The surface this binder covers is a broad stretch of β-strands, bordered by helices and loops, on 1-(5-phosphoribosyl)-5-[(5-phosphoribosylamino)methylideneamino] imidazole-4-carboxamide isomerase from leotiomyceta. The binder, a 75-residue miniprotein, pairs its first and third strands with strands of the target.

Target sequence: MLGPGNEEAAREALRAWPDGLQVGGGINDKNAKEWIEAGANKVIITSFLFPDGKFSQERLDAVLNALGNDKERLVIDLSCRRRGEDSWFVAMNKWQTITDMEINQESIQKLEPYCSEFLIHAADNEGLQKGIDERLVEKLAQWASIPVTYAGGGRNLEDLETVKRLSSGKVHLTIGSALDCFGGSGVKLDDCTRWNRAQAS

Starting binder: RPRALVLGLASNGRVYLFIDDDDDDDVVLAFDDLTRRGDPPSVAAEVDPKKKTLDLFVRVDGRRREFTFDLDDLR

Co-folded model of the target and the binder:
Amino acid sequence: MLGPGNEEAAREALRAWPDGLQVGGGINDKNAKEWIEAGANKVIITSFLFPDGKFSQERLDAVLNALGNDKERLVIDLSCRRRGEDSWFVAMNKWQTITDMEINQESIQKLEPYCSEFLIHAADNEGLQKGIDERLVEKLAQWASIPVTYAGGGRNLEDLETVKRLSSGKVHLTIGSALDCFGGSGVKLDDCTRWNRAQAS
Amino acid sequence: RPRALVLGLASNGRVYLFIDDDDDDDVVLAFDDLTRRGDPPSVAAEVDPKKKTLDLFVRVDGRRREFTFDLDDLR
Repeated sequence: MLGPGNEEAAREALRAWPDGLQVGGGINDKNAKEWIEAGANKVIITSFLFPDGKFSQERLDAVLNALGNDKERLVIDLSCRRRGEDSWFVAMNKWQTITDMEINQESIQKLEPYCSEFLIHAADNEGLQKGIDERLVEKLAQWASIPVTYAGGGRNLEDLETVKRLSSGKVHLTIGSALDCFGGSGVKLDDCTRWNRAQAS
Repeated sequence: RPRALVLGLASNGRVYLFIDDDDDDDVVLAFDDLTRRGDPPSVAAEVDPKKKTLDLFVRVDGRRREFTFDLDDLR
């Protein structure tokens, strides 16, 4: 959850770009509307949906109801761990707790009526420079009918091309630059921005 | 070890700020529409280990904005 200082920083950003940002981190049914009223275009929820590691339909209904039942205001963020060749489960607690929800066609279709986008973190691929989970990208493209943003293992511009090809443009790869107190990553955001603009033209 | 901060650019043009903290939820801030503007957007981050702050510098359409996040408040 955002602390008081970081909540104010997030609210300052929302005022600078009204209806232009998504915000996540500790969002639940009691504060989702407040963030929208503060200027967020959409709210992003993750762990609230999985009390004690179990999917809660009641909590999903409560959040959407708090948003006026407007799915265009909700992004569902799922972190997952691979449990087999074509098997991934939603994970939480920094990916150490496996929940009861498998990510598959049934679960994706169950969630789609409630949100306008998915944000998917492939926990097994993050932080190791191992490359993307190509099979997961292919499956997400088959399962989802709404936009999907994938994070996990993105290394370079070739990975952008690979995800576009594997998903026919339906899945969007996020390439991250880790910032710690003393250093950064080997991928420049300017290069990724140039790639994005070339695709849009 | 300090928490990891990840600045990501997605192929849909969004810029994400992920702040890895101790609870189940990462802090996520996603900037929409940045790649549909005129000049390419630029995002830079500066960490001050002494003050425990992250300064995020965003330039979109010639306008520059600065946001400061408190790294200690992520716990």

Every structure and effect here is computed by comparing predicted complexes, and none is measured. Each round is judged against the working design, the best so far.

Do Y16A, A30F and D70N make the binder stick better? Tyr16 packs on target Leu119 and Thr149, while the backbones of Ala30 and Asp70 hydrogen-bond to target Gln22 and Asn6. No, predicted binding worsens. The complex has no reliable pose, so its contacts are unknown. Losing one aromatic ring or crowding a paired strand with another could be responsible.

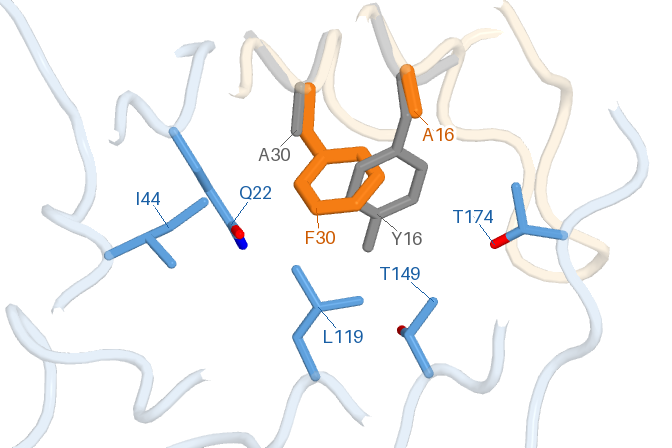
A30F and Y16A near target Gln22, Leu119 and Thr149, with old side chains gray, new ones orange and target residues blue. In every panel, a dashed line is a polar contact in that particular model; some don't hold up in repeat predictions, and the text doesn't count them.

Would V6H and N12T impair recognition? Val6 rests on target Gly176, and Asn12 hydrogen-bonds to target Thr149 and packs on His172. No, predicted recognition stays steady. His6 leans on target Ala178, and Thr12 keeps the packing without the hydrogen bond. That bond may be dispensable, or offset by new contacts from the binder's acidic loop.

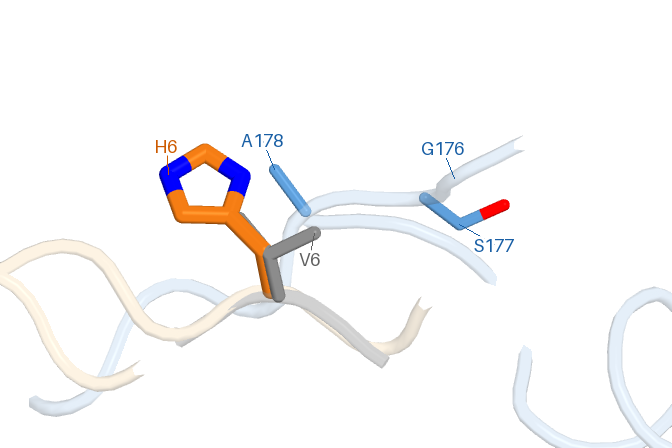
V6H beside target Gly176, Ser177 and Ala178.

Does a variant with V27L, D32E and V60R retain less affinity? Val27 packs on target Leu2, Asp32 pairs its backbone with target Gly20, and Val60 grazes target Trp17. No, it is predicted to hold more, and becomes the working design. Leu27 keeps its partner, Glu32 adds a hydrogen bond to target Gln22, and Arg60 lies against Trp17. Longer reach may outweigh the backbone bonds lost on the first strand, though no single substitution can take the credit.

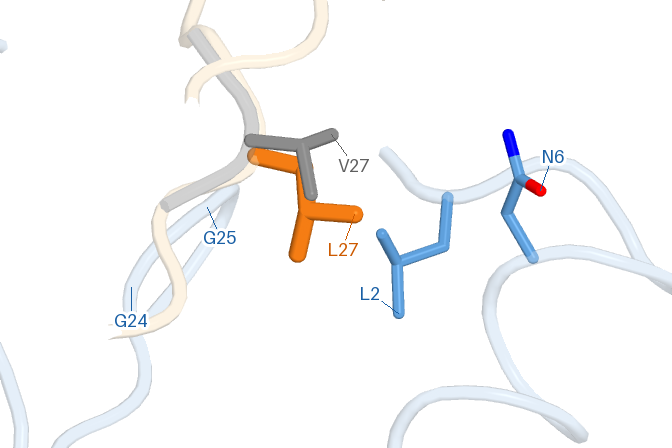
V27L near target Leu2, Asn6, Gly24 and Gly25.

What is the outcome of R3Q, G38V and F69L? Arg3 has no lasting contact, Gly38's backbone bonds to target Arg197, and Phe69 packs on target Asn6 and Ala9. A reduction in predicted binding. Gln3 stays free, Val38 loses the bond, and Leu69 only brushes the helix. The loop may need glycine's flexibility, or the helix a broad ring.

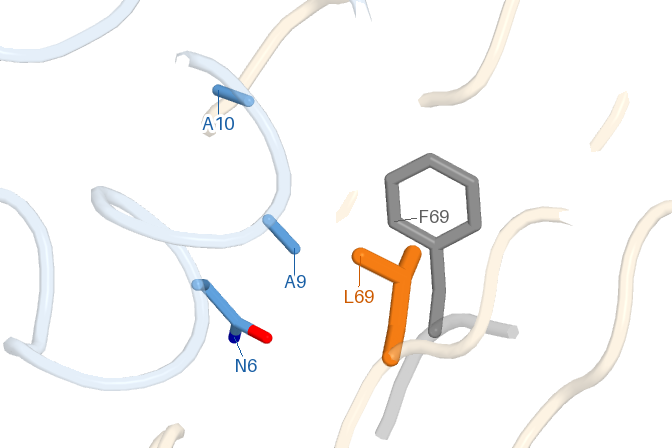
F69L beside target Asn6, Ala9 and Ala10.

How would we sum up L9V with D20E? Leu9 pairs with target Ile175 and packs on Leu189 and Cys192, while Asp20 forms a salt bridge with target Lys94. Enhanced binding is predicted, and both are carried forward. Val9 keeps the pairing with less packing, Glu20 adds packing to its salt bridge, and the first strand regains backbone bonds to target Ser177 and Leu179. Valine's preference for strands may help.

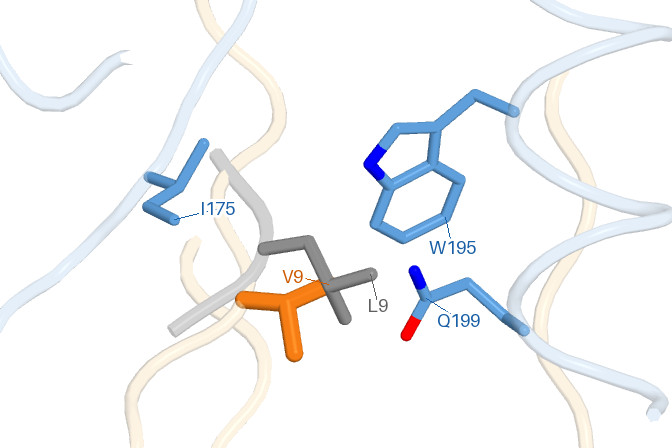
L9V near target Ile175, Trp195 and Gln199, with the old binder laid onto the new pose.

Does L5A make the binder stick better? Leu5, on the first strand, pairs with and packs on target Leu179. Yes, predicted binding improves greatly, and Ala5 joins the working design. Alanine keeps both interactions, and the binder's Asp24 gains contacts with target Ser47, Met92 and Asn93. The local contacts don't explain so large a gain, but a smaller side chain may let the binder seat more comfortably.

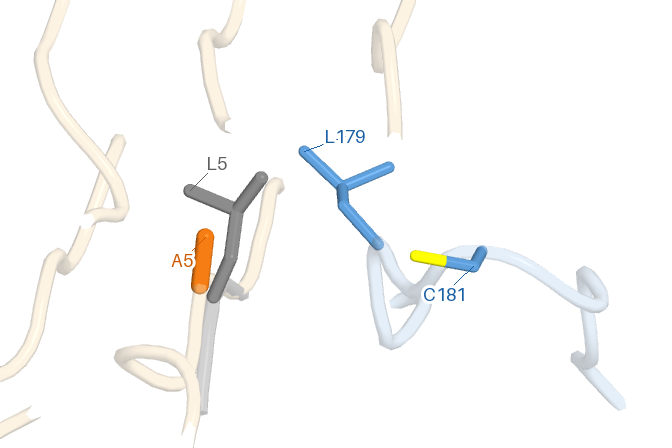
L5A beside target Leu179 and Cys181.

Would G8E, T35S and V58F impair recognition? Gly8 skims the target strand around Thr174, Thr35 skims the helix around target Asn196, and Val58 packs on target Trp17. Yes, recognition is predicted to suffer. Glu8 hydrogen-bonds to Thr174, Ser35 loses touch, and Phe58 stays on Trp17. The binder's Val6 and Ala10 lose their packing, suggesting that glutamate wedges the paired strands apart.

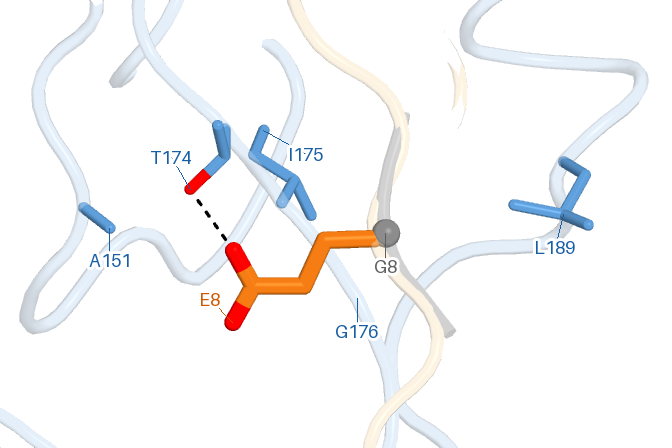
G8E among target Ala151, Thr174, Ile175, Gly176 and Leu189.

Does the R14K, T35A variant retain less affinity? Arg14 forms a salt bridge with target Glu117 but sits near the like-charged Lys42, and Thr35 has only glancing contacts. No, predicted affinity is about the same. Lys14 keeps the bridge without that close approach, and Ala35 remains peripheral. Either positive side chain seems to serve at 14.

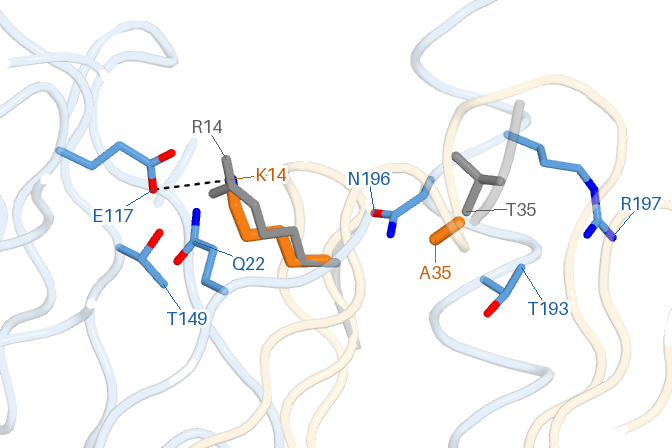
R14K and T35A with target Gln22, Glu117, Thr149 and Asn196.

What comes of N12D and D26E? Asn12 bonds to target Thr149 and packs on His172, while Asp26 grazes target Gly24 and Gly25. A predicted reduction. Asp12 loses the hydrogen bond, Glu26 stays marginal, and the binder's loop loses backbone bonds to target Lys94. Threonine gave up the same Thr149 bond without a net penalty, so the new charge is the likelier problem.

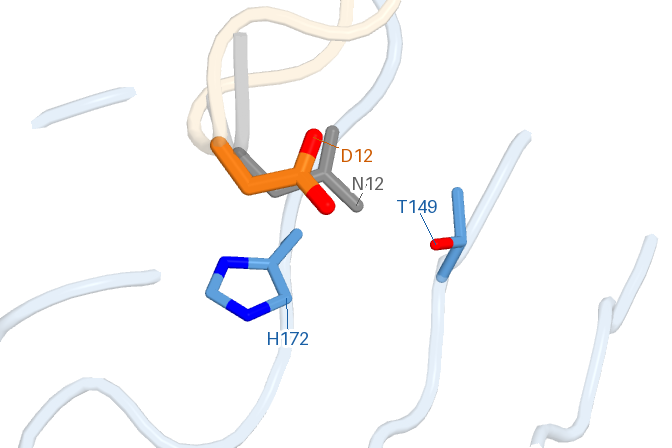
N12D beside target Thr149 and His172.

How would we sum up T35A alone? Thr35 lightly touches target Thr193, Asn196 and Arg197. Predicted binding is essentially unaltered. Ala35 still brushes the first two, and threonine's hydroxyl apparently contributes little here.

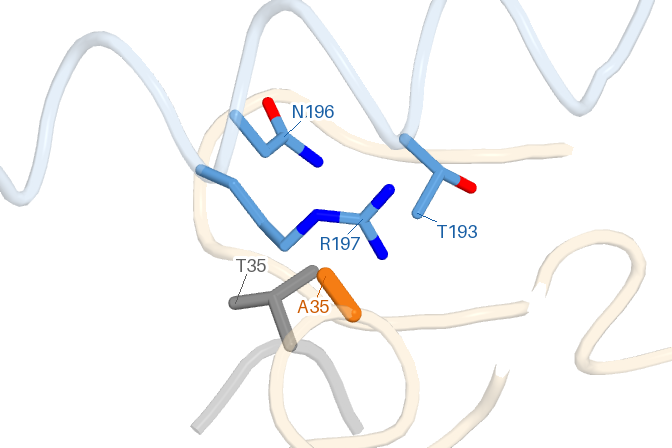
T35A near target Thr193, Asn196 and Arg197.

Do D26E, L34F and V43I make the binder stick better? Asp26 grazes target Gly24 and Gly25, while Leu34 and Val43 have no stable partners. No, predicted binding stays roughly where it was. Glu26 and Ile43 just reach target His121 and Leu189 respectively, and Phe34 finds nothing. Seeing D26E tolerated here strengthens the earlier suspicion of N12D.

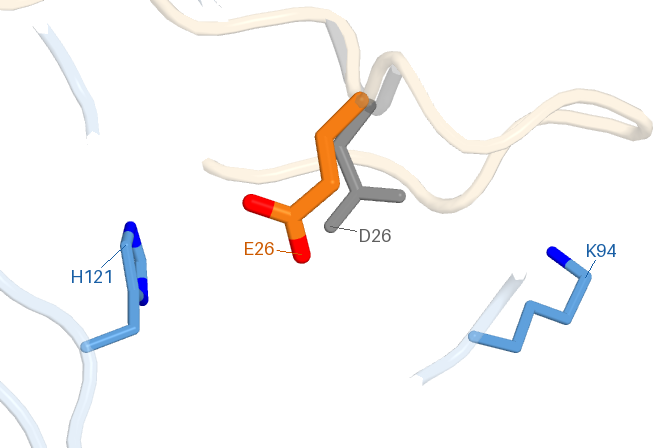
D26E near target Lys94 and His121.

Would L7H, D24H and F31T impair recognition? Leu7 pairs with target Ser177 and packs on Leu179 and Leu189. Asp24 nestles against target Ser47, Met92 and Asn93, and Phe31 packs on target Leu21. Yes, predicted recognition falls sharply. His7 loses its pairing and hydrophobic contacts, His24 moves to target Leu2 and Gly3, and Thr31 touches target Trp17 and Leu21. A polar ring on the hydrophobic patch probably accounts for part of the loss.

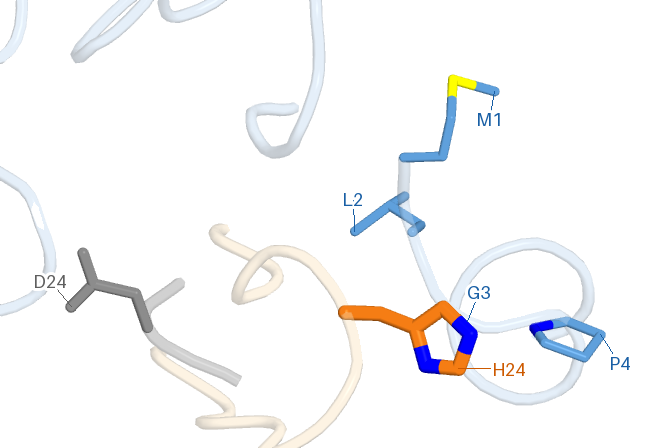
D24H near target Met1, Leu2, Gly3 and Pro4, with the old binder laid onto the new pose.

Does a variant with D21T, D24G and L34F retain less affinity? Asp21 and Asp24 both hydrogen-bond to target Lys94, Asp24 also packs around target Met92, and Leu34 is unengaged. No, it is predicted to retain about the same. Thr21 and Gly24 make only faint contacts, and Phe34 none. These loop contacts therefore look expendable, which makes Asp24 a doubtful explanation for the gain from L5A.

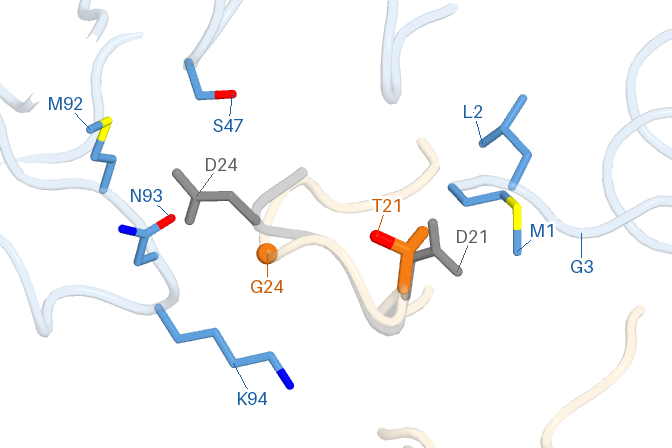
D24G and D21T with target Leu2, Ser47, Met92, Asn93 and Lys94.

What is the outcome of G13H, L17W and V47R? Gly13 grazes target Asn196, Leu17 has no steady partner, and Val47 packs on target Leu179, Asp180 and Cys181. A large predicted reduction. His13 packs on Asn196, Trp17 of the binder reaches Leu179, and Arg47 trades its packing for a salt bridge with Asp180. Despite the new contacts, three bulkier side chains may distort the fit, and the binder's Pro49 leaves Cys181.

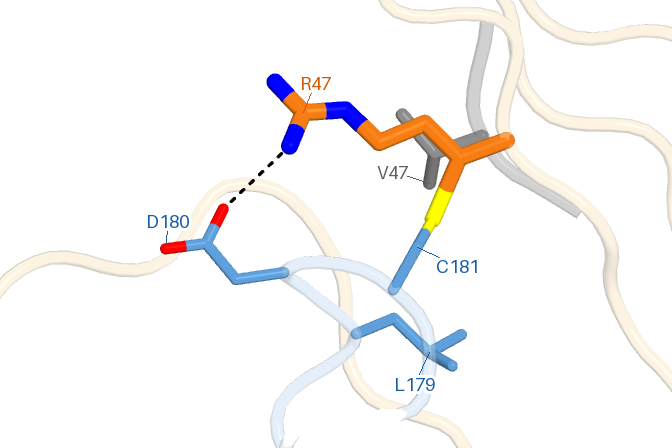
V47R beside target Leu179, Asp180 and Cys181.

How would we sum up R37Q? Arg37 sits in a loop with no consistent target contact. No real change in predicted binding. Gln37 just brushes target Arg197, so the charge at 37 seems unimportant. The binder's Asp24 sheds several contacts, again without evident cost.

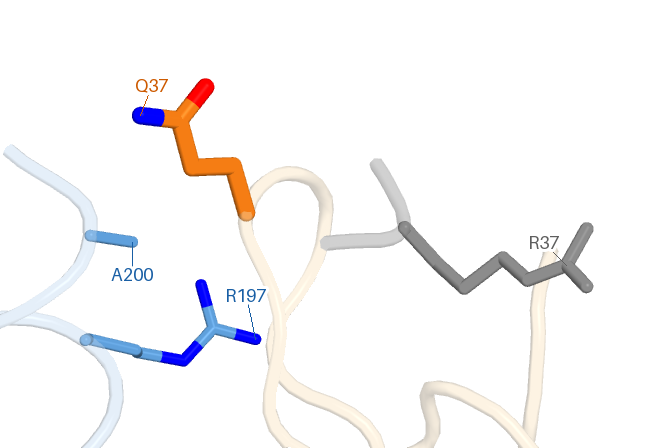
R37Q near target Arg197 and Ala200, with the old binder laid onto the new pose.

Do A5G and V6E make the binder stick better? Ala5 pairs with and packs on target Leu179, and Val6 rests on target Gly176. No, predicted binding gets worse. Gly5 keeps the pairing but loses the packing, Glu6 stays on Gly176, and the binder's Glu20 loses its salt bridge. Glycine may be too small and flexible, or the charge unwelcome where histidine was tolerated.

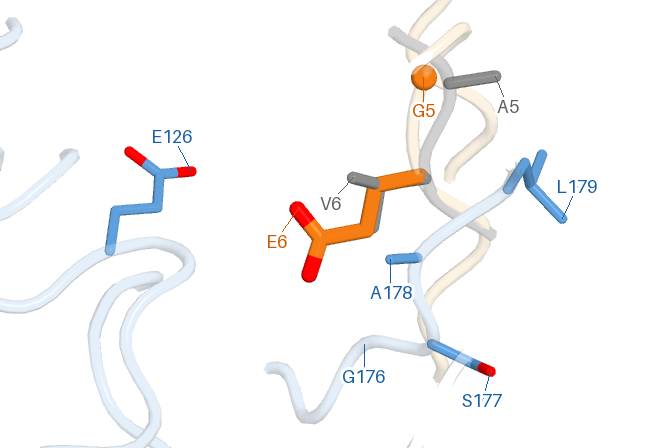
V6E and A5G with target Glu126, Gly176, Ala178 and Leu179.

Would D24H and A30T impair recognition? Asp24 lies against target Ser47, Met92 and Asn93, and Ala30 pairs with and packs on target Gln22. Yes, predicted recognition weakens. Thr30 keeps those contacts, but His24 again shifts to target Leu2 and Gly3, and the binder's Phe18 leaves target His121. Since glycine was tolerated at 24, histidine's bulk may be redirecting the loop, though branching at 30 could also hurt.

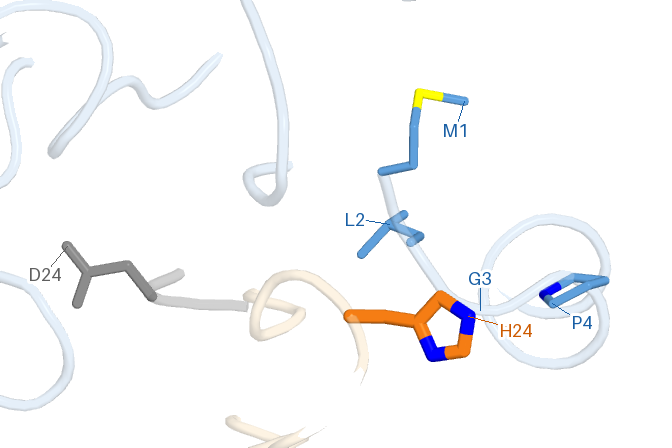
D24H with target Met1, Leu2, Gly3 and Pro4, the old binder laid onto the new pose.

Does the A10E, E20Q, A30V variant retain less affinity? Ala10 packs on target Thr174 and bonds to Asn196, Glu20 forms a salt bridge with target Lys94, and Ala30 pairs with target Gln22. Yes, it is predicted to retain less. Glu10 reaches target Thr149 as the binder's Tyr16 loses its packing there, Gln20 cannot form the bridge, and Val30 keeps its contacts. Crowding and the lost charge pair are both plausible causes.

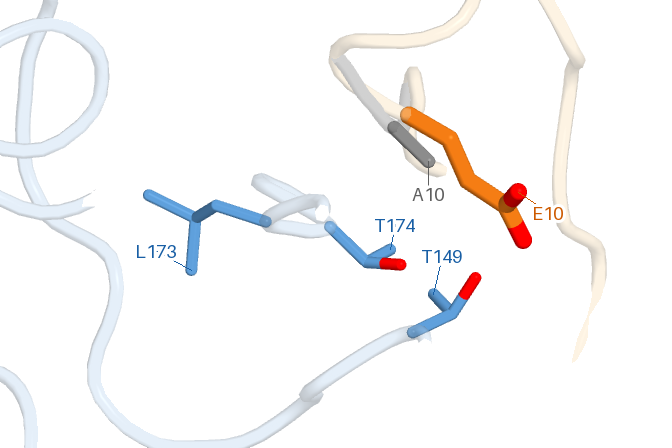
A10E beside target Thr149, Leu173 and Thr174.

The best design overall carries L5A, L9V, D20E, V27L, D32E and V60R. It has a confidently modelled interface and is predicted to bind far better than the starting design.

Final sequence: RPRAAVLGVASNGRVYLFIEDDDDDDLVLAFEDLTRRGDPPSVAAEVDPKKKTLDLFVRRDGRRREFTFDLDDLR

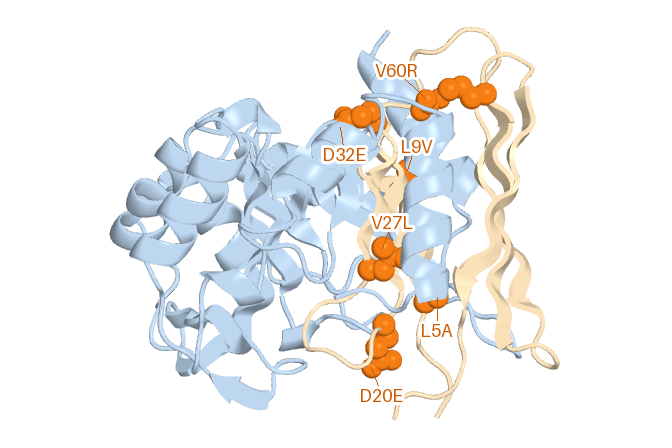
The final complex, with the target pale blue, the binder pale orange and side chains that differ from the start as orange spheres.

The predictions favor a binder anchored by two strand pairings: binder positions 5 to 11 along target Leu173 to Leu179, and 28 to 32 along target Gly20 to Gly24. Alanine at 5 is the one gain traced to a single substitution. Grouped changes suggest keeping Gly8, Ala10 and Ala30 small, and Leu7, Val9 and Val47 hydrophobic near target Leu179, Cys181 and Leu189.

Around these strands, the favored design lays Tyr16 on target Leu119 and Thr149, and Arg60, Phe67 and Phe69 on the target's helix region from Asn6 to Trp17. It puts a positive side chain at 14 for target Glu117 and glutamate at 20 for target Lys94. Binder positions 26, 34, 35 and 37 appear tolerant. The modelled losses argue against acidic residues at 6, 8, 10 and 12, histidine at 7 or 24, and added bulk at 30 or 47, even when a substitution brings a new contact.